The site is a mostly helical surface where acids, bases and amides outnumber the nonpolar side chains, so a binder must compensate for the water it strips from polar groups. The target is a DUF4404 domain-containing protein from Pirellulaceae, possibly a single domain of it.

Target: MEDKLSELRQTLQELQKELRDVDQLDDETRGRLEGVMESINDALHREDTAALAHPSLRETLEERSSHLEDTSYPSLTRVLNNLADILGNSGL

Starting antibody Fv: VH: QVQLVQSGAEVKKPGASVKVSCKAFGYIFTRDYIHWVRQAPGQGLEWVGWINPNSGRTNYAQKFQGRVTMTRDTSISTAYMELSRLRSDDTAVYYCARYRFGRTAFDIWGQGTMVTVSS VL: DIQMTQSPSSVSASVGDRVTIACRASESINDELNWYQQRPGKAPQLLIYAADKLQSGVPSRFSGSGSGTDFTLTINSLQPEDFATYYCQQFDLFYSTFGGGTKLEIK

Here is the predicted structure of the unmutated complex.
Amino acid sequence: MEDKLSELRQTLQELQKELRDVDQLDDETRGRLEGVMESINDALHREDTAALAHPSLRETLEERSSHLEDTSYPSLTRVLNNLADILGNSGL
Amino acid sequence: QVQLVQSGAEVKKPGASVKVSCKAFGYIFTRDYIHWVRQAPGQGLEWVGWINPNSGRTNYAQKFQGRVTMTRDTSISTAYMELSRLRSDDTAVYYCARYRFGRTAFDIWGQGTMVTVSS
Amino acid sequence: DIQMTQSPSSVSASVGDRVTIACRASESINDELNWYQQRPGKAPQLLIYAADKLQSGVPSRFSGSGSGTDFTLTINSLQPEDFATYYCQQFDLFYSTFGGGTKLEIK
């Protein structure tokens, strides 16, 4: 449990680092990623594992990752997939 | 030119509320977060919280939870911070600052709004 | 909550000196550590972001270093306009805290 929460936090920080240099992200992707990152970070801060297990978080990440596969952001796509995988593991 | 312009100084009595505005110019208001930071006279910087102008979602430092409300009006590119049940130790300059999504720094600051709370 | 401890609280130095200001986080943070300069009566201005990246328009005599818990701001060849207070800031994704500040006085 604690190891998975730590991994989730680390992966969010990696995502933030990847986003630092992305200058041209479409508005829908930015809005959806803002929402998911805000929700995950809030749930981590409150230690609310039920909120982290909500399928909408993983589903949004997977859908946006698929949307981005046709773009020039392979590192961002990989981090989104990693984050979705962590959220999908039963230990949360 | 990118800038944030804040409302003028306010003098309030203990127990009152204050609402400070922050108008954005020269960029797309809904694309970046607005953070609020305060500074008591002769003291350091204290983070208050943020609003996402796109969604209206907010997050507040624990110290201000229950007393601060942040809102925005996207039609006039303006963010607001309201602080209620004012005390003398809320006397400070209140700044708004722009935080670009994914970046972790405040690259543009408003000029500050002095709020004085006195009997 | 992450606490940021800044030292020294004040320093007096001469034009041309090298000044080093330290910032320590209570927990390991990534390199999401920023430095701001605040001149008297003015809003803060960003100097350094991501621990060591110089903001556009900031003179190269400013540099940042560190990772984990220990960070420094270095000013090489101090100039008269560098009289100001300096703040470090950590940013844990969506939560932030500032150091207590270091007031730099020019002799």

Every structure and effect here comes from a computed prediction of the interface, not from measurement. Numbering is sequential along each chain. Binder residues are marked heavy or light, and all others are the target's.

## Design 1: heavy 57 and 102

The edits are heavy arginine 57 to lysine and heavy glycine 102 to phenylalanine. The arginine pairs with Glu38 and hydrogen-bonds to Ser39; the glycine grazes Gln16, Leu19 and Arg20. After both edits, predicted affinity is lower. The lysine pairs with Asp42 instead, and the new ring meets Leu19, Arg30 and Glu34, possibly crowding heavy Phe101 off Leu19.

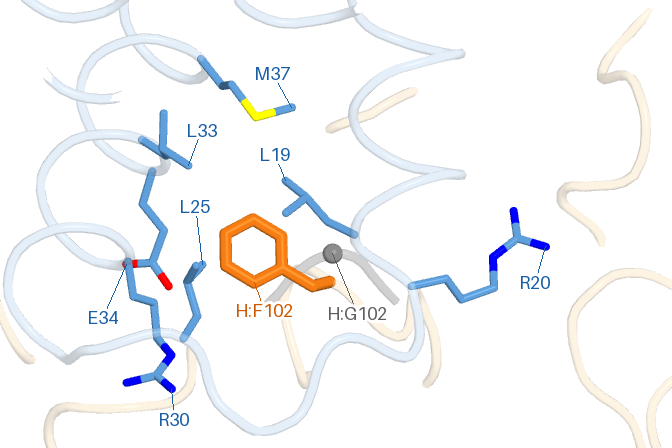
Heavy glycine 102 (gray) to phenylalanine (orange), with target residues including Leu19, Arg30 and Glu34 in blue. Here and below, any dashes link polar atoms that lie close in one sampled model; the text goes by what most predictions agree on, which may be fewer bonds.

## Design 2: heavy 50, light 94

Heavy tryptophan 50 to serine accompanies light phenylalanine 94 to threonine. Both rings lie against Glu38, the phenylalanine also against Met37 and Asn41. With these introduced, modelled affinity falls. The serine has no lasting partner and the threonine hydrogen-bonds to Asn41, probably a poor trade for the aromatic surface.

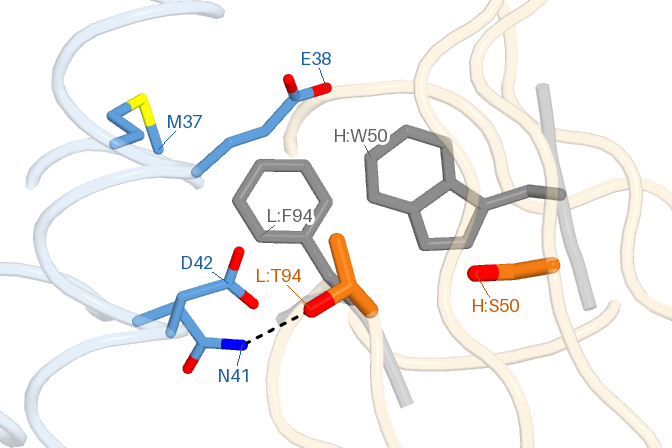
Heavy tryptophan 50 to serine and light phenylalanine 94 to threonine, near Met37, Glu38 and Asn41.

## Design 3: heavy 103

Heavy arginine 103 to lysine changes a residue that only skims Gln16 and Arg20. The model reports improved binding, and this becomes the current lead. The lysine rests on Arg20, hydrogen-bonds to its backbone and forms a salt bridge with Asp23. Its compact charged tip may fit here more easily.

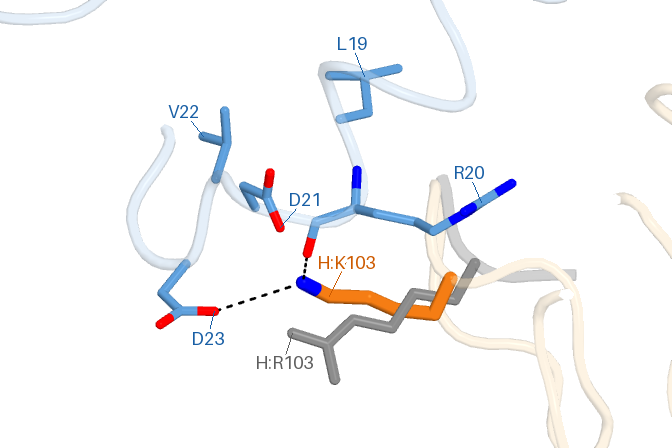
Heavy arginine 103 to lysine, near Arg20 and Asp23.

## Design 4: heavy 101, light 94

Heavy phenylalanine 101 to isoleucine comes with light phenylalanine 94 to valine. The heavy ring contacts Leu19, Arg30, Leu33, Glu34 and Met37; the light ring Met37, Glu38 and Asn41. The computed call: far worse. The binder moves, putting the isoleucine on Gln16 and the valine on Asn41, Asp42 and His45. Smaller branched side chains may fail to anchor it around Met37.

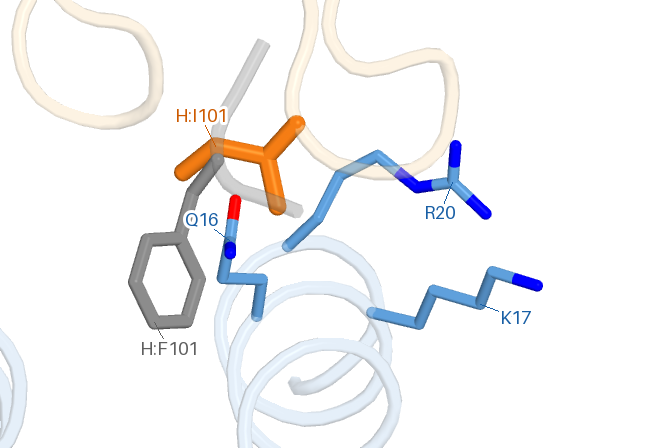
Heavy phenylalanine 101 to isoleucine, near Gln16 and Arg20, with the old binder laid onto the new pose.

## Design 5: light 91 and 92

The edits are light phenylalanine 91 to asparagine and light aspartate 92 to leucine. The ring brushes Gln16, and the aspartate hydrogen-bonds to Gln13. The predicted hold tightens, and both edits join the current lead. The leucine lies against Gln13, while the asparagine's backbone and light Glu32 hydrogen-bond to Gln16. Either edit could be improving the fit around these glutamines.

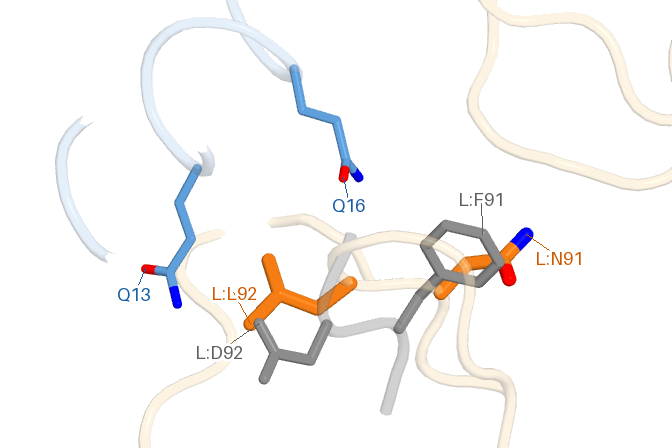
Light phenylalanine 91 to asparagine and aspartate 92 to leucine, near Gln13 and Gln16.

## Design 6: heavy 33 and 55

Heavy tyrosine 33 to valine accompanies heavy serine 55 to glycine. The tyrosine covers and hydrogen-bonds to Glu38, which the serine scarcely reaches. Afterwards, expected affinity is lower. The valine only grazes Glu38 and the glycine has no stable contact, suggesting that this acid loses useful support.

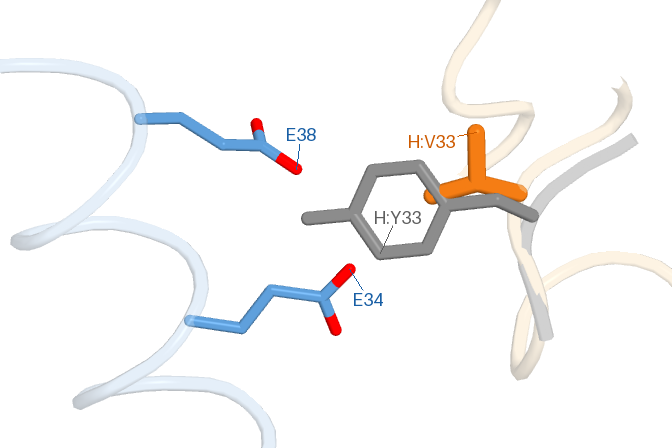
Heavy tyrosine 33 to valine, near Glu34 and Glu38.

## Design 7: heavy 53 and 102

Heavy proline 53 to leucine comes with heavy glycine 102 to glutamine. The proline has no regular target partner; the glycine skims Arg20. With both introduced, predicted affinity holds steady, and neither is kept. The leucine stays unengaged and the glutamine merely brushes Arg20 and Arg30, apparently adding little.

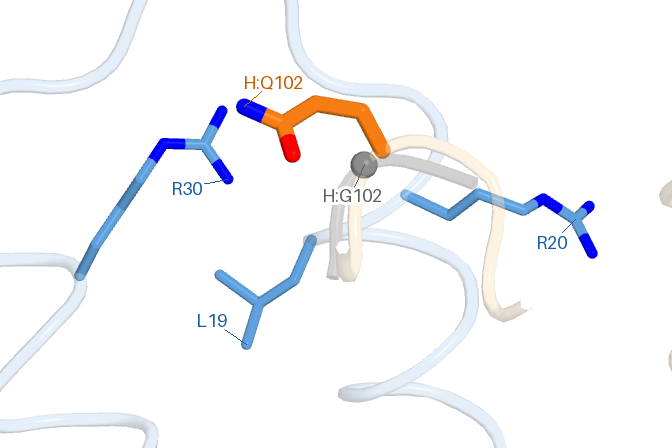
Heavy glycine 102 to glutamine, near Leu19, Arg20 and Arg30.

## Design 8: light 92

Light leucine 92 to phenylalanine enlarges the side chain resting on Gln13. The model reports greatly impaired binding. The ring meets Arg9 instead, the binder shifts, and heavy Arg31 loses its salt bridge to Asp27. The ring may be too bulky for the leucine's place.

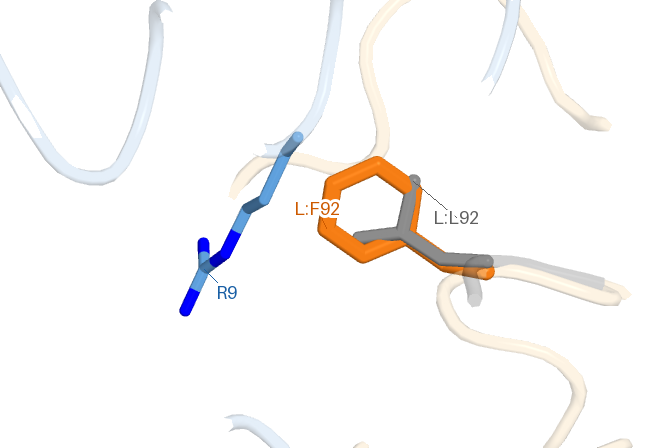
Light leucine 92 to phenylalanine, near Arg9, with the old binder laid onto the new pose.

## Design 9: heavy 102

Heavy glycine 102 to glutamine now comes alone, at a position in faint contact with Arg20. The computed call: about the same, so glycine stays. The glutamine touches Arg20 just as faintly, which probably explains the result.

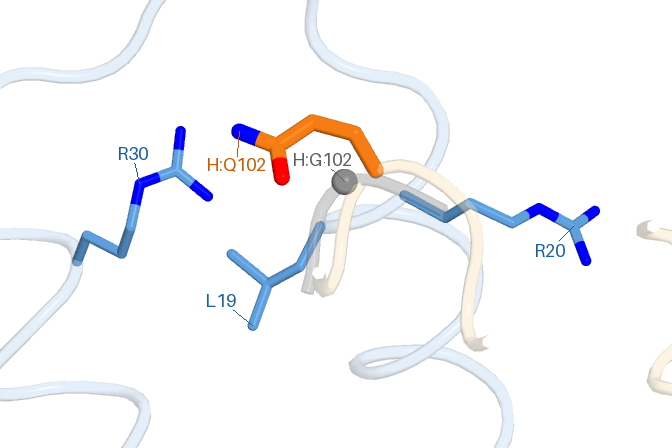
Heavy glycine 102 to glutamine, beside Leu19, Arg20 and Arg30.

## Design 10: light 91 and 94

The edits are light asparagine 91 to phenylalanine and light phenylalanine 94 to leucine. The asparagine's backbone bonds to Gln16; the old ring spans Met37, Glu38 and Asn41. The modelled hold loosens sharply. The backbone bond survives, but the leucine misses Asn41 and heavy Phe101 leaves Leu19. These modest changes do not fully explain so large a drop.

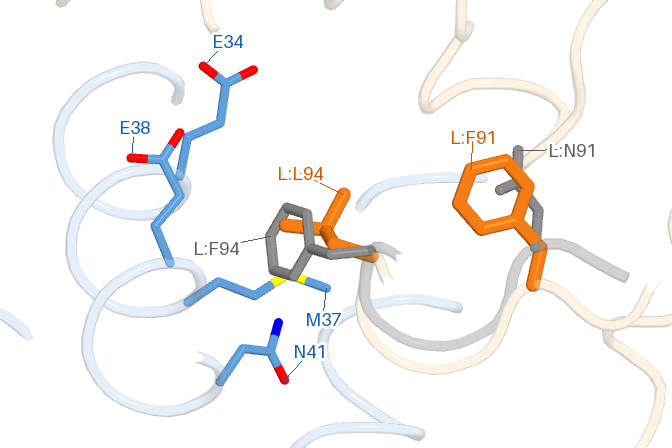
Light asparagine 91 to phenylalanine and phenylalanine 94 to leucine, with Met37, Glu38 and Asn41.

## Design 11: heavy 101, light 94

Heavy phenylalanine 101 to histidine accompanies light phenylalanine 94 to valine. The heavy ring covers Leu19, Glu34 and Met37; the light ring Met37, Glu38 and Asn41. After the pair, predicted affinity is far lower. The histidine contacts Arg30 and hydrogen-bonds to Glu34, while the valine just grazes Gln16. Neither covers Met37, a plausible cost.

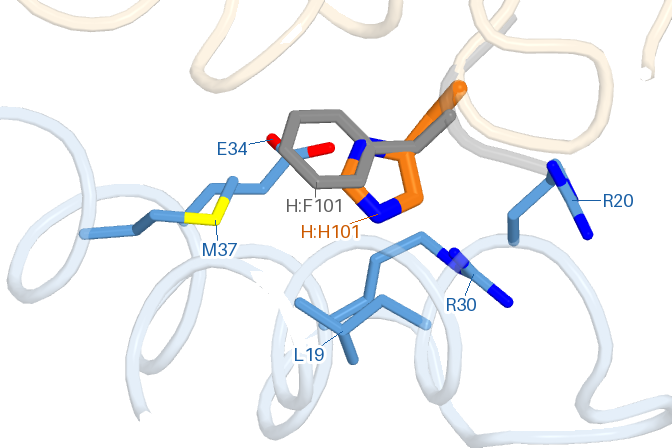
Heavy phenylalanine 101 to histidine, near Arg30, Glu34 and Met37.

## Design 12: heavy 53 and 99

Heavy proline 53 to leucine comes with heavy tyrosine 99 to arginine. Neither old residue consistently touches the target in the current lead. With these introduced, computed affinity rises, and both are carried forward. The arginine forms a salt bridge with Glu34, which also gains a hydrogen bond from heavy Tyr33. The leucine remains unengaged, so charge pairing is the likelier cause, though the arginine is not tested alone.

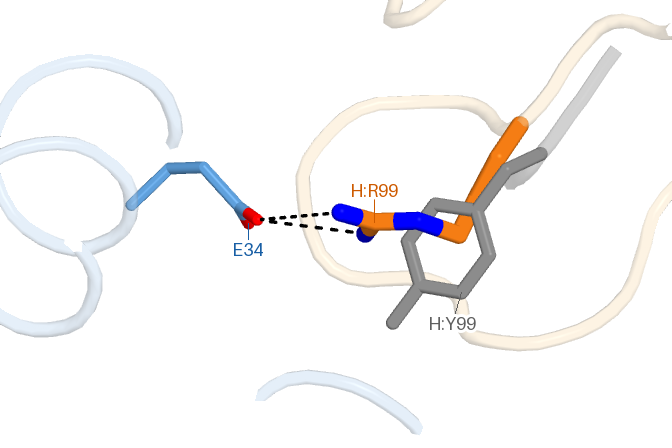
Heavy tyrosine 99 to arginine, near Glu34.

## Design 13: heavy 101, light 93

The edits are heavy phenylalanine 101 to asparagine and light leucine 93 to asparagine. The ring lies over Arg30, Gly31 and Glu34; the leucine over Leu12, Gln13 and Gln16. The model reports severely impaired binding. Heavy Asn101 keeps only Glu34, and light Asn93 hardly reaches Asn41. Small amides probably cannot replace the nonpolar bulk.

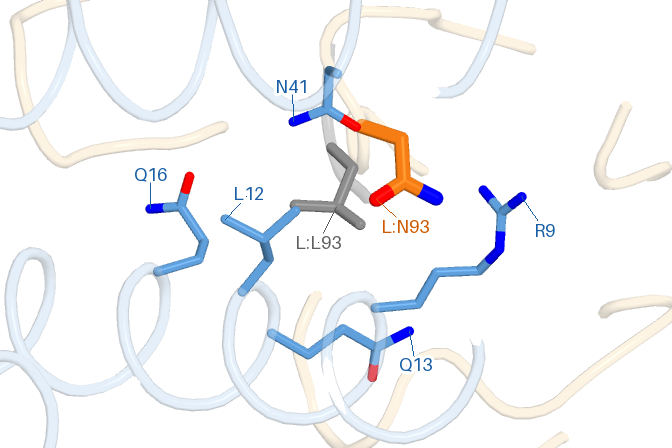
Light leucine 93 to asparagine, near Leu12, Gln16 and Asn41.

## Design 14: heavy 102

Heavy glycine 102 to glutamine returns in a changed setting: the glycine's backbone now hydrogen-bonds to Glu34 and to the backbone of Arg20. The computed call: worse. The glutamine keeps the Glu34 bond and adds others to Arg30 and the backbones of Leu19 and Val22. However, the Arg20 bond disappears and light Glu32 no longer rests on Gln16 and Arg20, suggesting that the side chain disturbs a close fit.

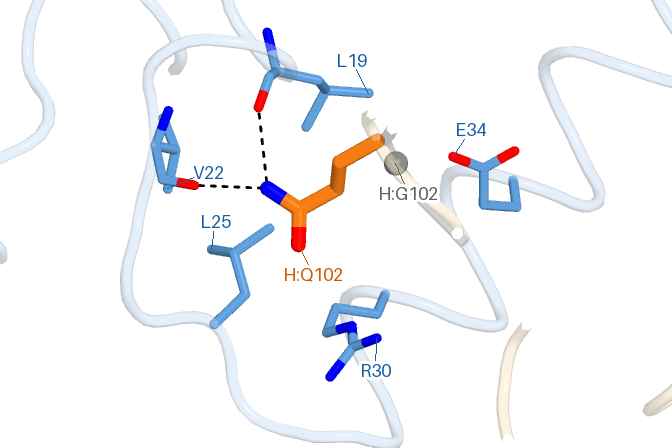
Heavy glycine 102 to glutamine, near Leu19, Val22, Arg30 and Glu34.

## Design 15: heavy 99, light 94

Heavy arginine 99 to serine accompanies light phenylalanine 94 to threonine. The arginine pairs with Glu34; the ring spans Glu34, Met37, Glu38 and Asn41. The predicted hold loosens greatly. The binder repositions, with the serine unpartnered and the threonine on Asn41 alone. Lost charge and lost aromatic surface may both contribute.

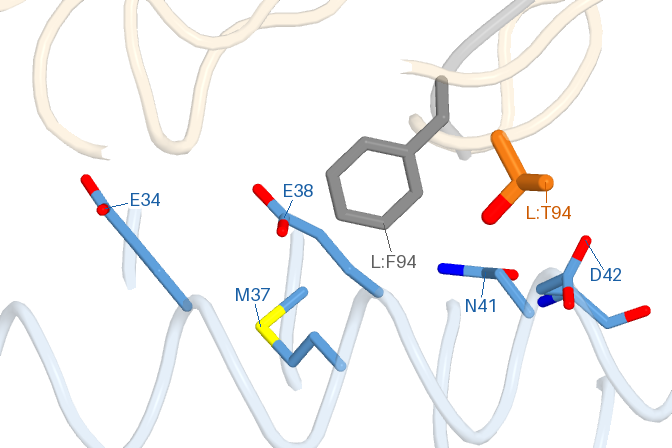
Light phenylalanine 94 to threonine, near Met37, Glu38 and Asn41.

## Design 16: heavy 99, light 93

Heavy arginine 99 to tyrosine comes with light leucine 93 to tyrosine. The arginine bridges to Glu34, and the leucine sits against Leu12, Gln13 and Gln16. After both, expected affinity is much lower. In an altered pose, heavy Tyr99 skims Gln16 and light Tyr93 meets Arg9, Asn41 and Leu44. The missing salt bridge, the larger light-chain residue or both could be responsible.

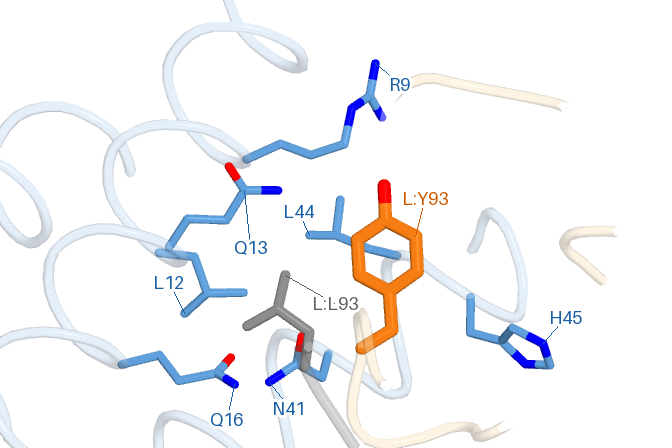
Light leucine 93 to tyrosine, near Arg9, Asn41 and Leu44.

## Design 17: light 50

Light alanine 50 to glutamate replaces a methyl group lying against Arg20. With it introduced, modelled affinity falls steeply. The glutamate does pair with Arg20, but the binder shifts, breaking the bonds from heavy Tyr33 to Glu34 and heavy Arg57 to Asp42. In the current lead, light Asp31 and light Glu32 already pair with Arg20, so another acid may crowd or repel them.

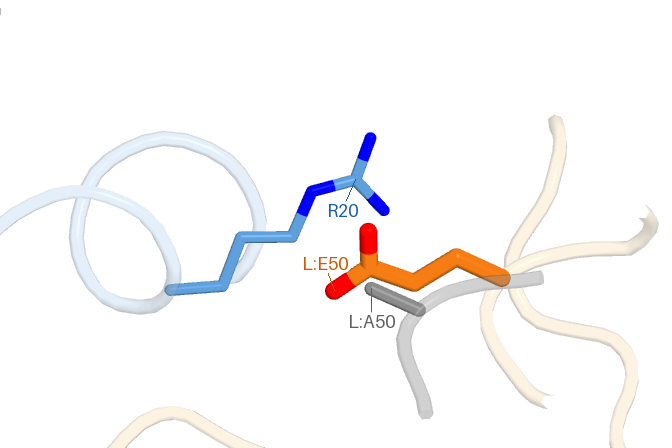
Light alanine 50 to glutamate, near Arg20.

## What the predictions favor

Design 12 is the best overall and is predicted to bind far better than the start. It carries heavy Leu53, heavy Arg99, heavy Lys103, light Asn91 and light Leu92.

Final design: VH: QVQLVQSGAEVKKPGASVKVSCKAFGYIFTRDYIHWVRQAPGQGLEWVGWINLNSGRTNYAQKFQGRVTMTRDTSISTAYMELSRLRSDDTAVYYCARRRFGKTAFDIWGQGTMVTVSS VL: DIQMTQSPSSVSASVGDRVTIACRASESINDELNWYQQRPGKAPQLLIYAADKLQSGVPSRFSGSGSGTDFTLTINSLQPEDFATYYCQQNLLFYSTFGGGTKLEIK

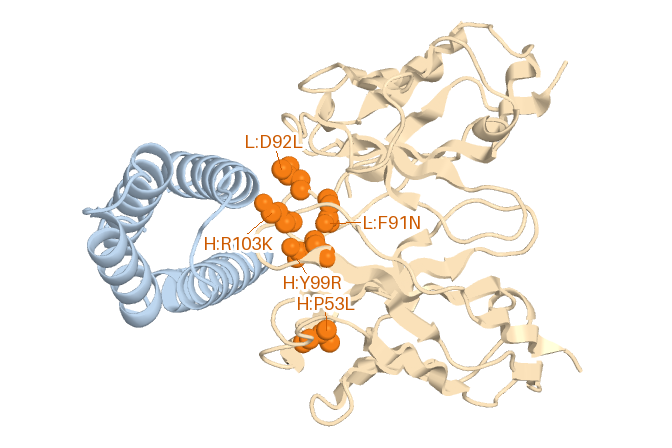
The final complex, with the target pale blue, the binder pale orange and side chains that differ from the start as orange spheres.

The predictions favor matching charge patch by patch. Heavy Arg31 meets Asp27, heavy Arg99 meets Glu34, and heavy Arg57 meets Glu38 and Asp42, with heavy Tyr33 and heavy Trp50 adding rings against Glu38. Light Asp31 and light Glu32 answer the basic patch of Lys17 and Arg20. At heavy 103, lysine is preferred to arginine.

They also favor nonpolar side chains of the right size along the helices: phenylalanine at heavy 101 over Arg30 to Glu34, phenylalanine at light 94 around Met37, and leucines at light 92 and 93 by Gln13. Every replacement at heavy 101, light 93 or light 94 fares worse, though always alongside another edit.

They argue against shrinking those rings, enlarging those leucines, putting glutamate at light 50, or replacing heavy Gly102 once its backbone bonds to the target. A new salt bridge or hydrogen bond can accompany weaker predicted binding when the surrounding fit is disturbed.